Student: The target is an endonuclease from Bacteroidota.

Target sequence: MAVFFMHYVYILQSESSGIFYKGYSENPLARLQFHNAGKSTYTSKFLPWTLVAVFIFTDKSEALLKEKKLKKYPTKSLEALIASDKNLLTSYLKGLESR

Starting minibinder sequence: QTIEEVIDEALDIIVKAAKKYPGEKYQEKYLRLASKIFDIIDKLENGEEVDEEDEEEDEELEEDEDEEEEFKILMKLLIKLLKKLRKLLRKLLQ

A model of the two together, with the target as the first chain:
Amino acid sequence: MAVFFMHYVYILQSESSGIFYKGYSENPLARLQFHNAGKSTYTSKFLPWTLVAVFIFTDKSEALLKEKKLKKYPTKSLEALIASDKNLLTSYLKGLESR
Amino acid sequence: QTIEEVIDEALDIIVKAAKKYPGEKYQEKYLRLASKIFDIIDKLENGEEVDEEDEEEDEELEEDEDEEEEFKILMKLLIKLLKKLRKLLRKLLQ
């Protein structure tokens, strides 16, 4: 039973420019490491990246819809969401430590 | 001009804008445009189509009269490049 396939929408912020990158992944931490390793030509212009938000879904279609909505958010709305209790980053990171 | 070259040009403009105009007054516009460019990059990498709604949003970006002239020029160029990127992506996915 493959019950642990979770779908994540995540937000990275560039430390050098403040730019937000929104993505979907089954492993946000691996995606962060991929970008910070300079393996993407485009995101390497904005190193280093910090993981600032995680949203967790059991349904891939819901995750992709959330990602699409976040791409349309004004910056101030993104900042408010990142600061809110809807951001599950802390829970996500704690979950990794328990493993 | 390849889609990759247009992406690189657009990202260089964003880096320049972020470096020269770091204040909250200017950030909303170039951060939103950067987000749109990264969306196109993701679609290119995943073979996904451009939404018609995204093009309409580009046309709705407003000029603010109290913005510096160079900043307005940079944002106008970014919007032009973004429209070009969407056109190029559609051609690639046909």
């Amino acid at each position: 039973m493959a019950v642990f396939f979770m779908h994540y929408v995540y937000i990275l912020q560039s430390e050098s420019s403040g730019i937000f990158y929104k993505g979907y992944s089954e492993n946000p931490l691996a995606r962060l490491q991929f970008h910070n390793a300079g393996k993407s030509t485009y995101t390497s212009k904005f190193l280093p990246w910090t993981l600032v938000a995680v949203f967790i879904f059991t349904d891939k279609s819901e995750a992709l819809l959330k990602e699409k909505k976040l791409k349309k958010y004004p910056t101030k709305s993104l900042e408010a969401l990142i600061a809110s209790d809807k951001n599950l980053l802390t829970s996500y990171l704690k979950g990794l430590e328990s493993r | 001009q390849t889609i990759e070259e247009v992406i690189d040009e657009a990202l260089d403009i964003i880096v320049k804008a972020a470096k020269k105009y770091p204040g909250e007054k200017y950030q909303e516009k170039y951060l939103r445009l950067a987000s749109k460019i990264f969306d196109i990059i993701d679609k290119l990498e995943n073979g996904e189509e451009v939404d018609e709604e995204d093009e309409e949003e580009d046309e709705e970006l407003e000029e603010d009269e109290d913005e510096e002239e160079e900043f307005k020029i940079l944002m106008k160029l970014l919007i032009k490049l973004l429209k070009k990127l969407r056109k190029l992506l559609r051609k690639l996915l046909q």

All structures and outcomes here come from computed predictions, not from measurements.

What happens in the first step, when the binder takes Leu11Ala, Glu28Lys and Glu57Asp?

Tutor: Predicted affinity is much lower, and the binder has no reliable placement on the target. At the start, its Leu11 in helix 1 rests against target Tyr42, Lys45 and Phe46. Its Glu28 in helix 2 hydrogen-bonds to target Thr75, and its Glu57 in helix 3 forms a salt bridge with target Lys72. Lost hydrophobic bulk, a reversed charge and a shortened acid could each matter. The starting sequence remains our working design.

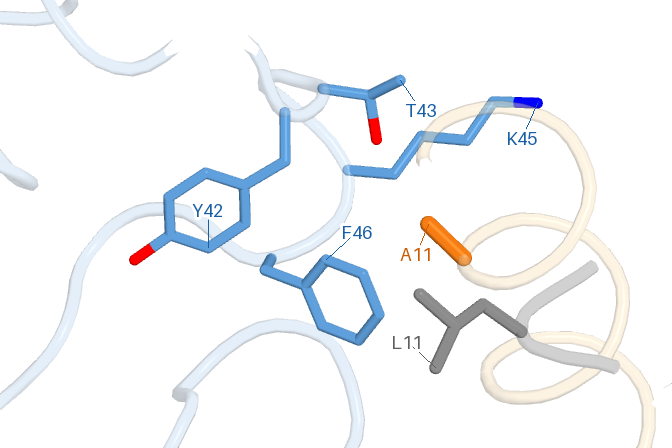
Binder Leu11Ala with target Tyr42, Thr43, Lys45 and Phe46, showing the old side chain in gray, the new one in orange and target residues in blue. Dashes in these pictures mark polar contacts in a single prediction; only those that persist from model to model count as bonds in the text.

Student: What about Glu28Arg alone in the binder?

Tutor: That lowers predicted affinity. The glutamate hydrogen-bonds to both the backbone and the side chain of target Thr75. Arginine's side chain donates hydrogen bonds where glutamate's accepts them, so it may fit poorly in this setting, though the new complex is too uncertain to tell. Glutamate stays.

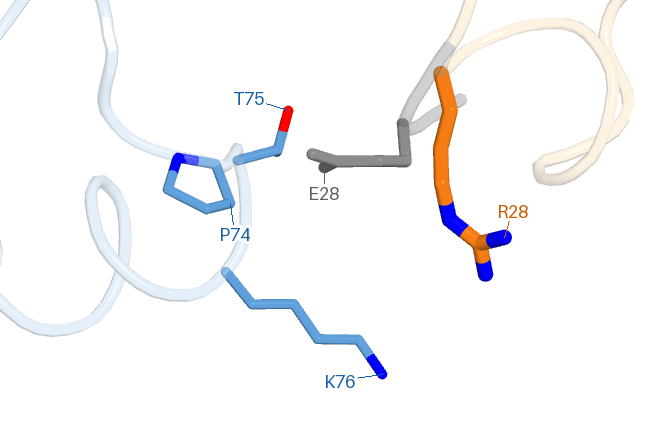
Binder Glu28Arg with target Pro74, Thr75 and Lys76.

Student: Further along helix 2, how does Asp39Leu fare?

Tutor: Predicted affinity is lower, so the mutation is dropped. Binder Asp39 lies against target Lys71 and pairs with its positive charge. The variant's contacts cannot be read with confidence, but leucine is uncharged, making the loss of that salt bridge a likely cost.

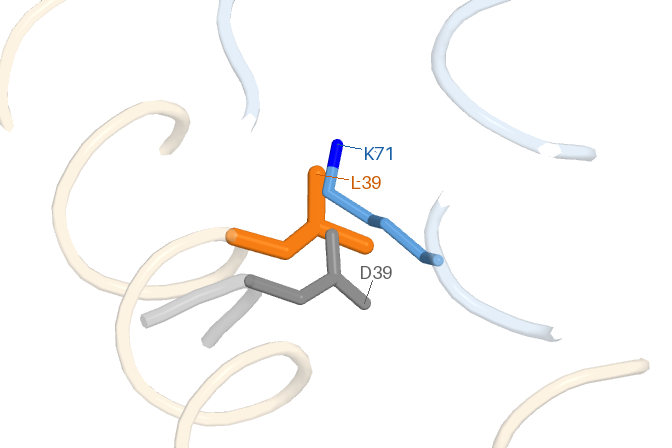
Binder Asp39Leu with target Lys71.

Student: And Phe38Val, next door?

Tutor: It also gives lower predicted affinity than the working design. The binder's ring nestles among target Ile19, Tyr21, Thr43, Phe46 and Trp49, a largely aromatic patch. Valine is hydrophobic but probably too small to span it. No dependable arrangement emerges, and phenylalanine is kept.

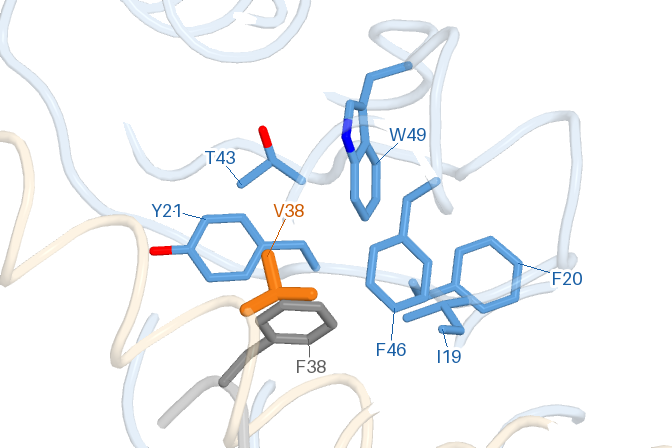
Binder Phe38Val with target Ile19, Tyr21, Thr43, Phe46 and Trp49.

Student: Suppose the binder takes Ile7Val, Leu11Val and Glu28Gln together.

Tutor: Then predicted affinity is far lower, with the docking left unresolved. Binder Ile7 and Leu11 both lean on target Tyr42, and Leu11 also reaches target Lys45 and Phe46. Shorter valines may leave gaps there. Glutamine could still hydrogen-bond to target Thr75, though without glutamate's charge. These effects cannot be separated, and none of the mutations is kept.

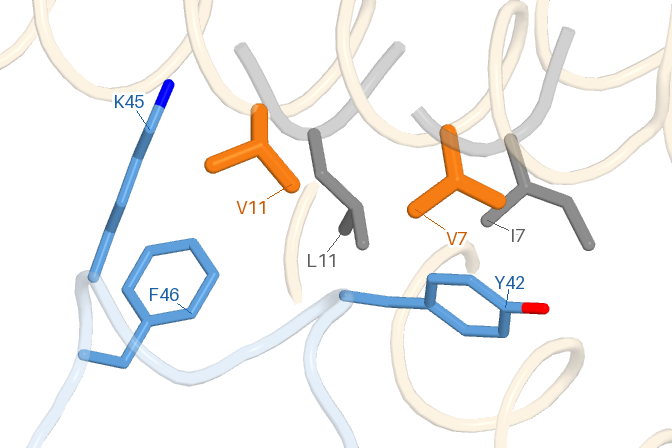
Binder Leu11Val and Ile7Val with target Tyr42, Lys45 and Phe46.

Student: What does Asp12Tyr do in the binder's first helix?

Tutor: On its own, it makes predicted affinity much lower. Binder Asp12 forms a salt bridge with target Lys45, as does binder Asp8 a helical turn away. With a bulky, neutral tyrosine there is no trustworthy binding geometry, which suggests that this charge pairing helps position the helix. Aspartate stays.

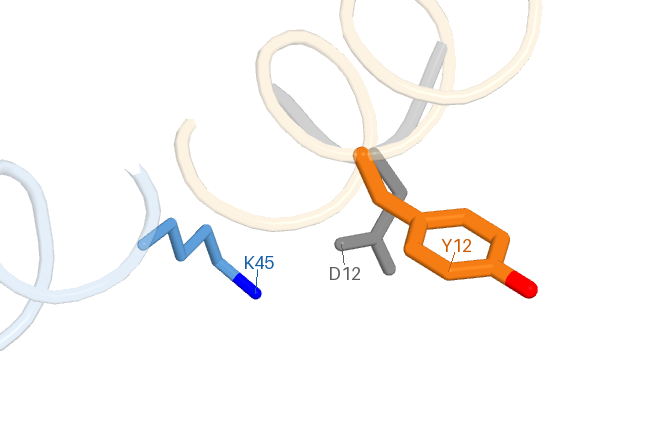
Binder Asp12Tyr, overlaid on the earlier design's pose, with target Lys45.

Student: How about Asp12Glu, Ile14Leu and Arg32Lys in the binder?

Tutor: Predicted affinity comes out far lower, and the set is discarded. Beforehand, binder Asp12 pairs with target Lys45, binder Ile14 touches target Ile19 and Phe46, and binder Arg32 only grazes target Thr75. Afterward, the binder's position is uncertain. Each mutation preserves charge or hydrophobic character, so length and shape may matter, but the step does not show where.

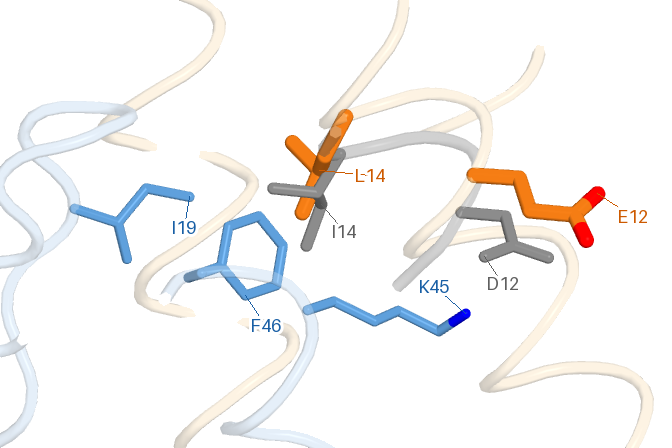
Binder Ile14Leu and Asp12Glu with target Ile19, Lys45 and Phe46.

Student: What comes of Leu31Ala in the binder's second helix?

Tutor: Predicted affinity is much higher, and this becomes the working design. The leucine sits against target Ile19, whereas the alanine just brushes target Thr75. Binder Ile14 and Phe38 lose touch with target Ile19 too, so the contacts alone do not explain the gain. Perhaps leucine crowds this spot, and small, helix-favoring alanine lets the binder settle more comfortably.

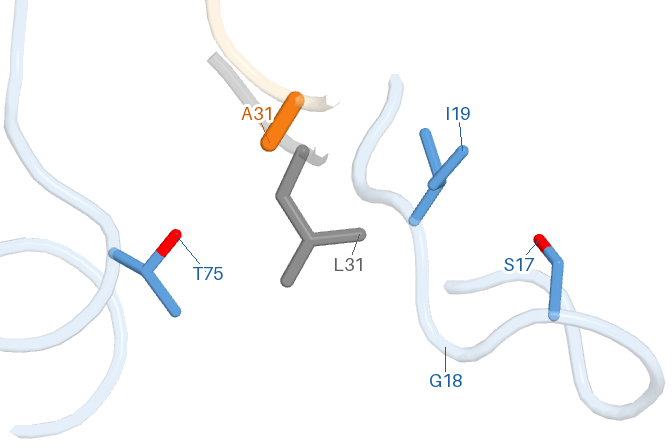
Binder Leu31Ala with target Ser17, Gly18, Ile19 and Thr75.

Student: With Ala31 in the binder, what does Val15Glu do?

Tutor: It lowers predicted affinity and is not adopted. Both the old and new side chains in helix 1 lie against target Phe46. The contact survives, but a charged carboxylate is probably a poorer neighbor for that ring than valine's nonpolar methyl groups.

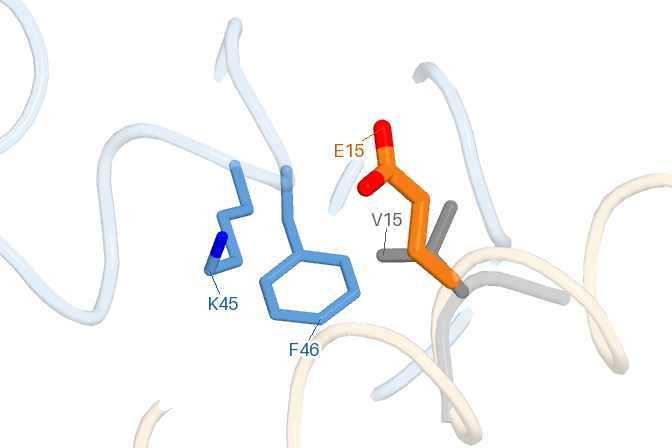
Binder Val15Glu with target Lys45 and Phe46.

Student: And Asp51Glu, in the binder's loop between helices 2 and 3?

Tutor: Predicted affinity is essentially unchanged. Either acid makes a salt bridge with target Lys68, and the loop and the flexible lysine can presumably absorb the extra length. The working design keeps aspartate at this step.

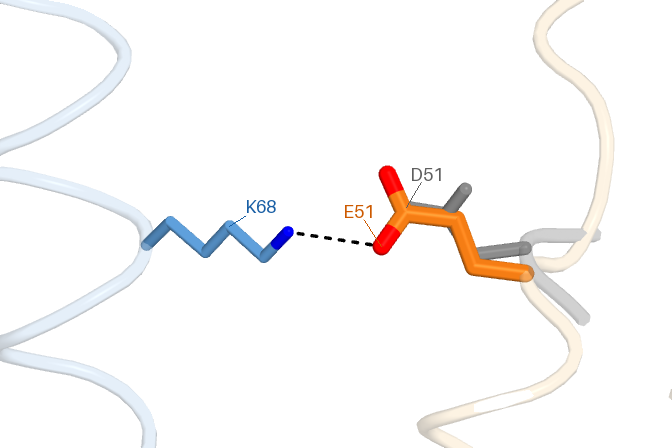
Binder Asp51Glu with target Lys68.

Student: Back in helix 1, what about Ile14Met?

Tutor: That leaves predicted affinity about level. Methionine meets target Phe46 as isoleucine does, so either hydrophobic side chain seems to serve. Elsewhere, binder Arg32 gains contact with target Lys72 and hydrogen bonds to the backbone of target Lys71 and Tyr73, with no evident net benefit. Isoleucine stays.

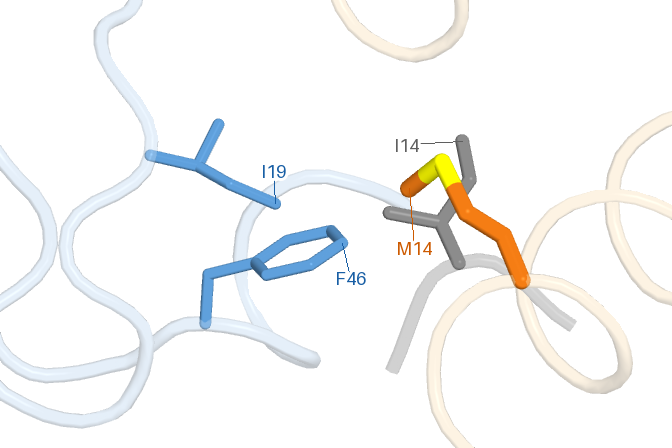
Binder Ile14Met with target Ile19 and Phe46.

Student: How does the binder respond to Asp8Tyr?

Tutor: Its predicted affinity is much lower. The aspartate's salt bridge with target Lys45 gives way to a tyrosine that hydrogen-bonds to target Thr41 and rests on target Thr41 and Tyr42. Binder Ile14 also comes away from target Phe46. The new contacts apparently cannot make up for those losses, so the mutation is dropped.

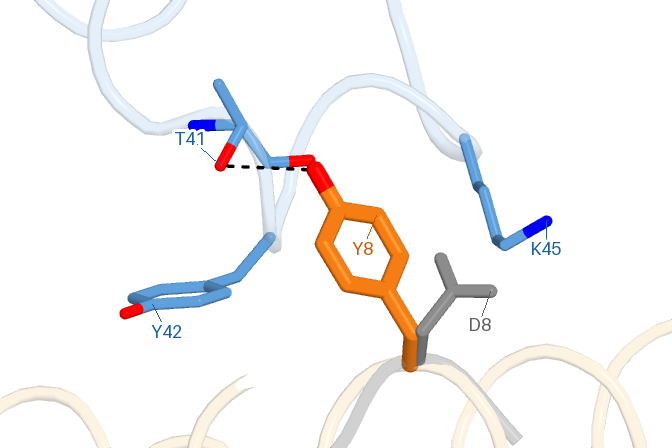
Binder Asp8Tyr with target Thr41, Tyr42 and Lys45.

Student: What if the binder combines Leu11Met, Asp12Lys and Glu24Phe?

Tutor: Predicted affinity ends up far lower, with no convincing fit to the target. In the working design, Leu11 sits among target Tyr42, Lys45 and Phe46, while binder Asp12 and Glu24 pair with target Lys45 and Lys76, respectively. Methionine changes the packing shape, lysine could repel target Lys45, and phenylalanine removes an acid from helix 2. Any of these might contribute, and none is carried forward.

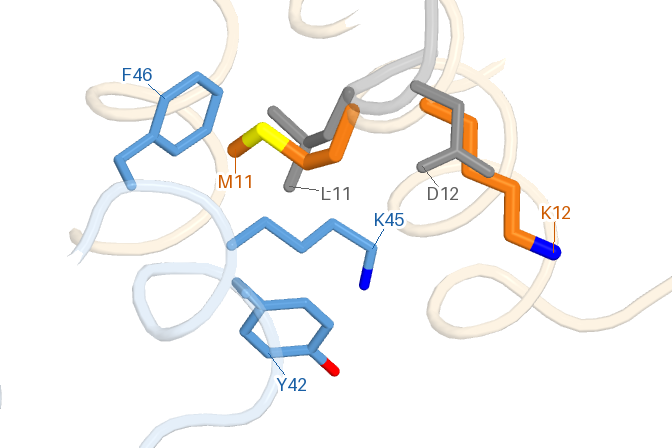
Binder Leu11Met and Asp12Lys with target Tyr42, Lys45 and Phe46.

Student: What does Phe38Val do now that the binder has Ala31?

Tutor: Relative to this working design, predicted affinity is much lower. Here the ring contacts target Tyr21, Phe46 and Trp49, and with valine the complex is again poorly defined. A loss in both backgrounds suggests that this aromatic patch needs a large partner. Phenylalanine stays.

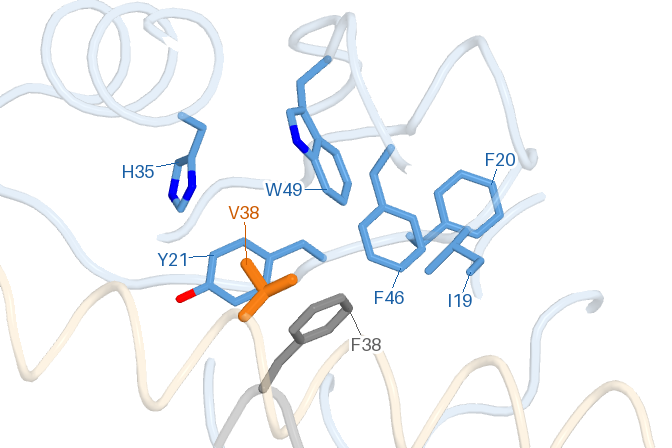
Binder Phe38Val with target Ile19, Tyr21, Phe46 and Trp49.

Student: And Asp8Trp, Asp12Lys and Glu57Met together in the binder?

Tutor: They give far lower predicted affinity and are set aside. The binder loses the acids that pair with target Lys45, one becoming a positive charge, and methionine cannot replace its Glu57 salt bridge with target Lys72. Poorer charge matching is a plausible cause, but the new contacts are uncertain and no single mutation can be blamed.

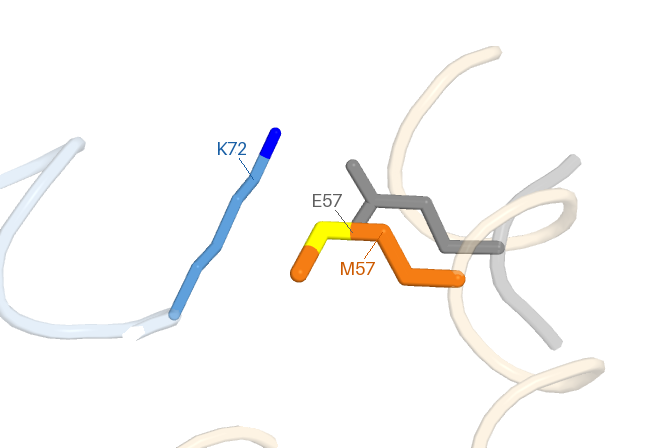
Binder Glu57Met, overlaid on the earlier design's pose, with target Lys72.

Student: What happens with Gln27Lys, Glu28Arg and Asp51Glu in the binder?

Tutor: Predicted affinity is higher, and all three enter the working design. In helix 2, Gln27 only skims target Gly18 and Thr75, while the new lysine rests on target Gly18 and forms a salt bridge with target Glu79. Binder Glu28 touches target Pro74 and hydrogen-bonds to target Thr75. The arginine stays against that threonine, with a backbone hydrogen bond, and also pairs with target Glu79. In the loop, Glu51 keeps the bridge to target Lys68 and adds target Lys72.

Elsewhere, binder Tyr30 and Ala31 gain contact with target Ile19. There are possible costs too: binder Glu24 approaches the like charge of target Glu79, binder Ser35 loses a hydrogen bond to the backbone of target Lys71, and binder Phe38 and Glu57 stop packing against target Trp49 and Lys72, respectively.

Earlier, Glu28Arg alone lowers predicted affinity and Asp51Glu alone makes little difference. The arginine may depend on binder Ala31 or Lys27 nearby, but the credit belongs to the combination.

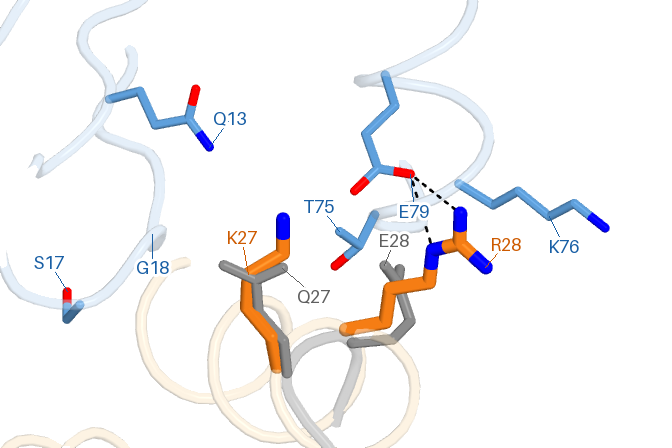
Binder Glu28Arg and Gln27Lys, with the old binder overlaid on the new pose, beside target Gly18, Thr75, Lys76 and Glu79.

Student: Which design comes out best overall?

Tutor: This working design, carrying Gln27Lys, Glu28Arg, Leu31Ala and Asp51Glu. Its predicted affinity is much higher than at the start, and its interface is modelled with confidence.

Final sequence: QTIEEVIDEALDIIVKAAKKYPGEKYKRKYARLASKIFDIIDKLENGEEVEEEDEEEDEELEEDEDEEEEFKILMKLLIKLLKKLRKLLRKLLQ

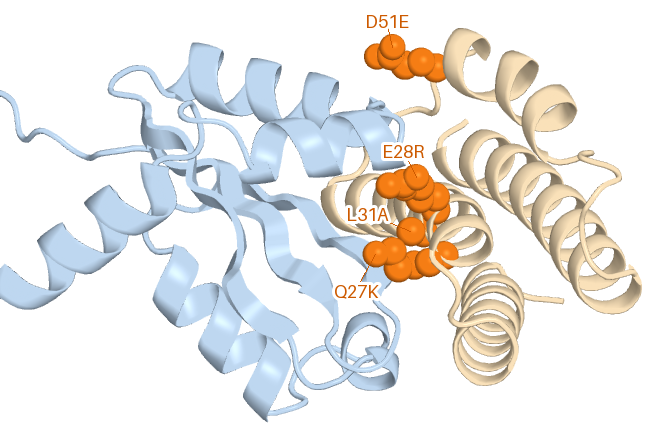
The whole final complex, with the target in pale blue, the binder in pale orange and side chains that differ from the start as orange spheres.

Student: So what does this target want from a binder?

Tutor: The predictions favor a hydrophobic center bordered by matching charges. On binder helix 1, nonpolar Ile7, Leu11, Ile14 and Val15 cover the patch around target Tyr42 and Phe46, with methionine tolerated at 14. On helix 2, they favor a large aromatic residue at 38, against target Tyr21 and Phe46, but a small alanine at 31, near target Ile19.

Around that center, they favor acids at binder positions 8 and 12 for target Lys45, at 39 near target Lys71, and at 51 for target Lys68 and Lys72. Positive side chains at binder positions 27 and 28, facing target Glu79, are favored in combination with binder Ala31 and Glu51.

They argue against shrinking binder Phe38 to valine, keeping leucine at 31, placing an acid at 15, or trading the acids at 8, 12 and 39 for bulky neutral residues.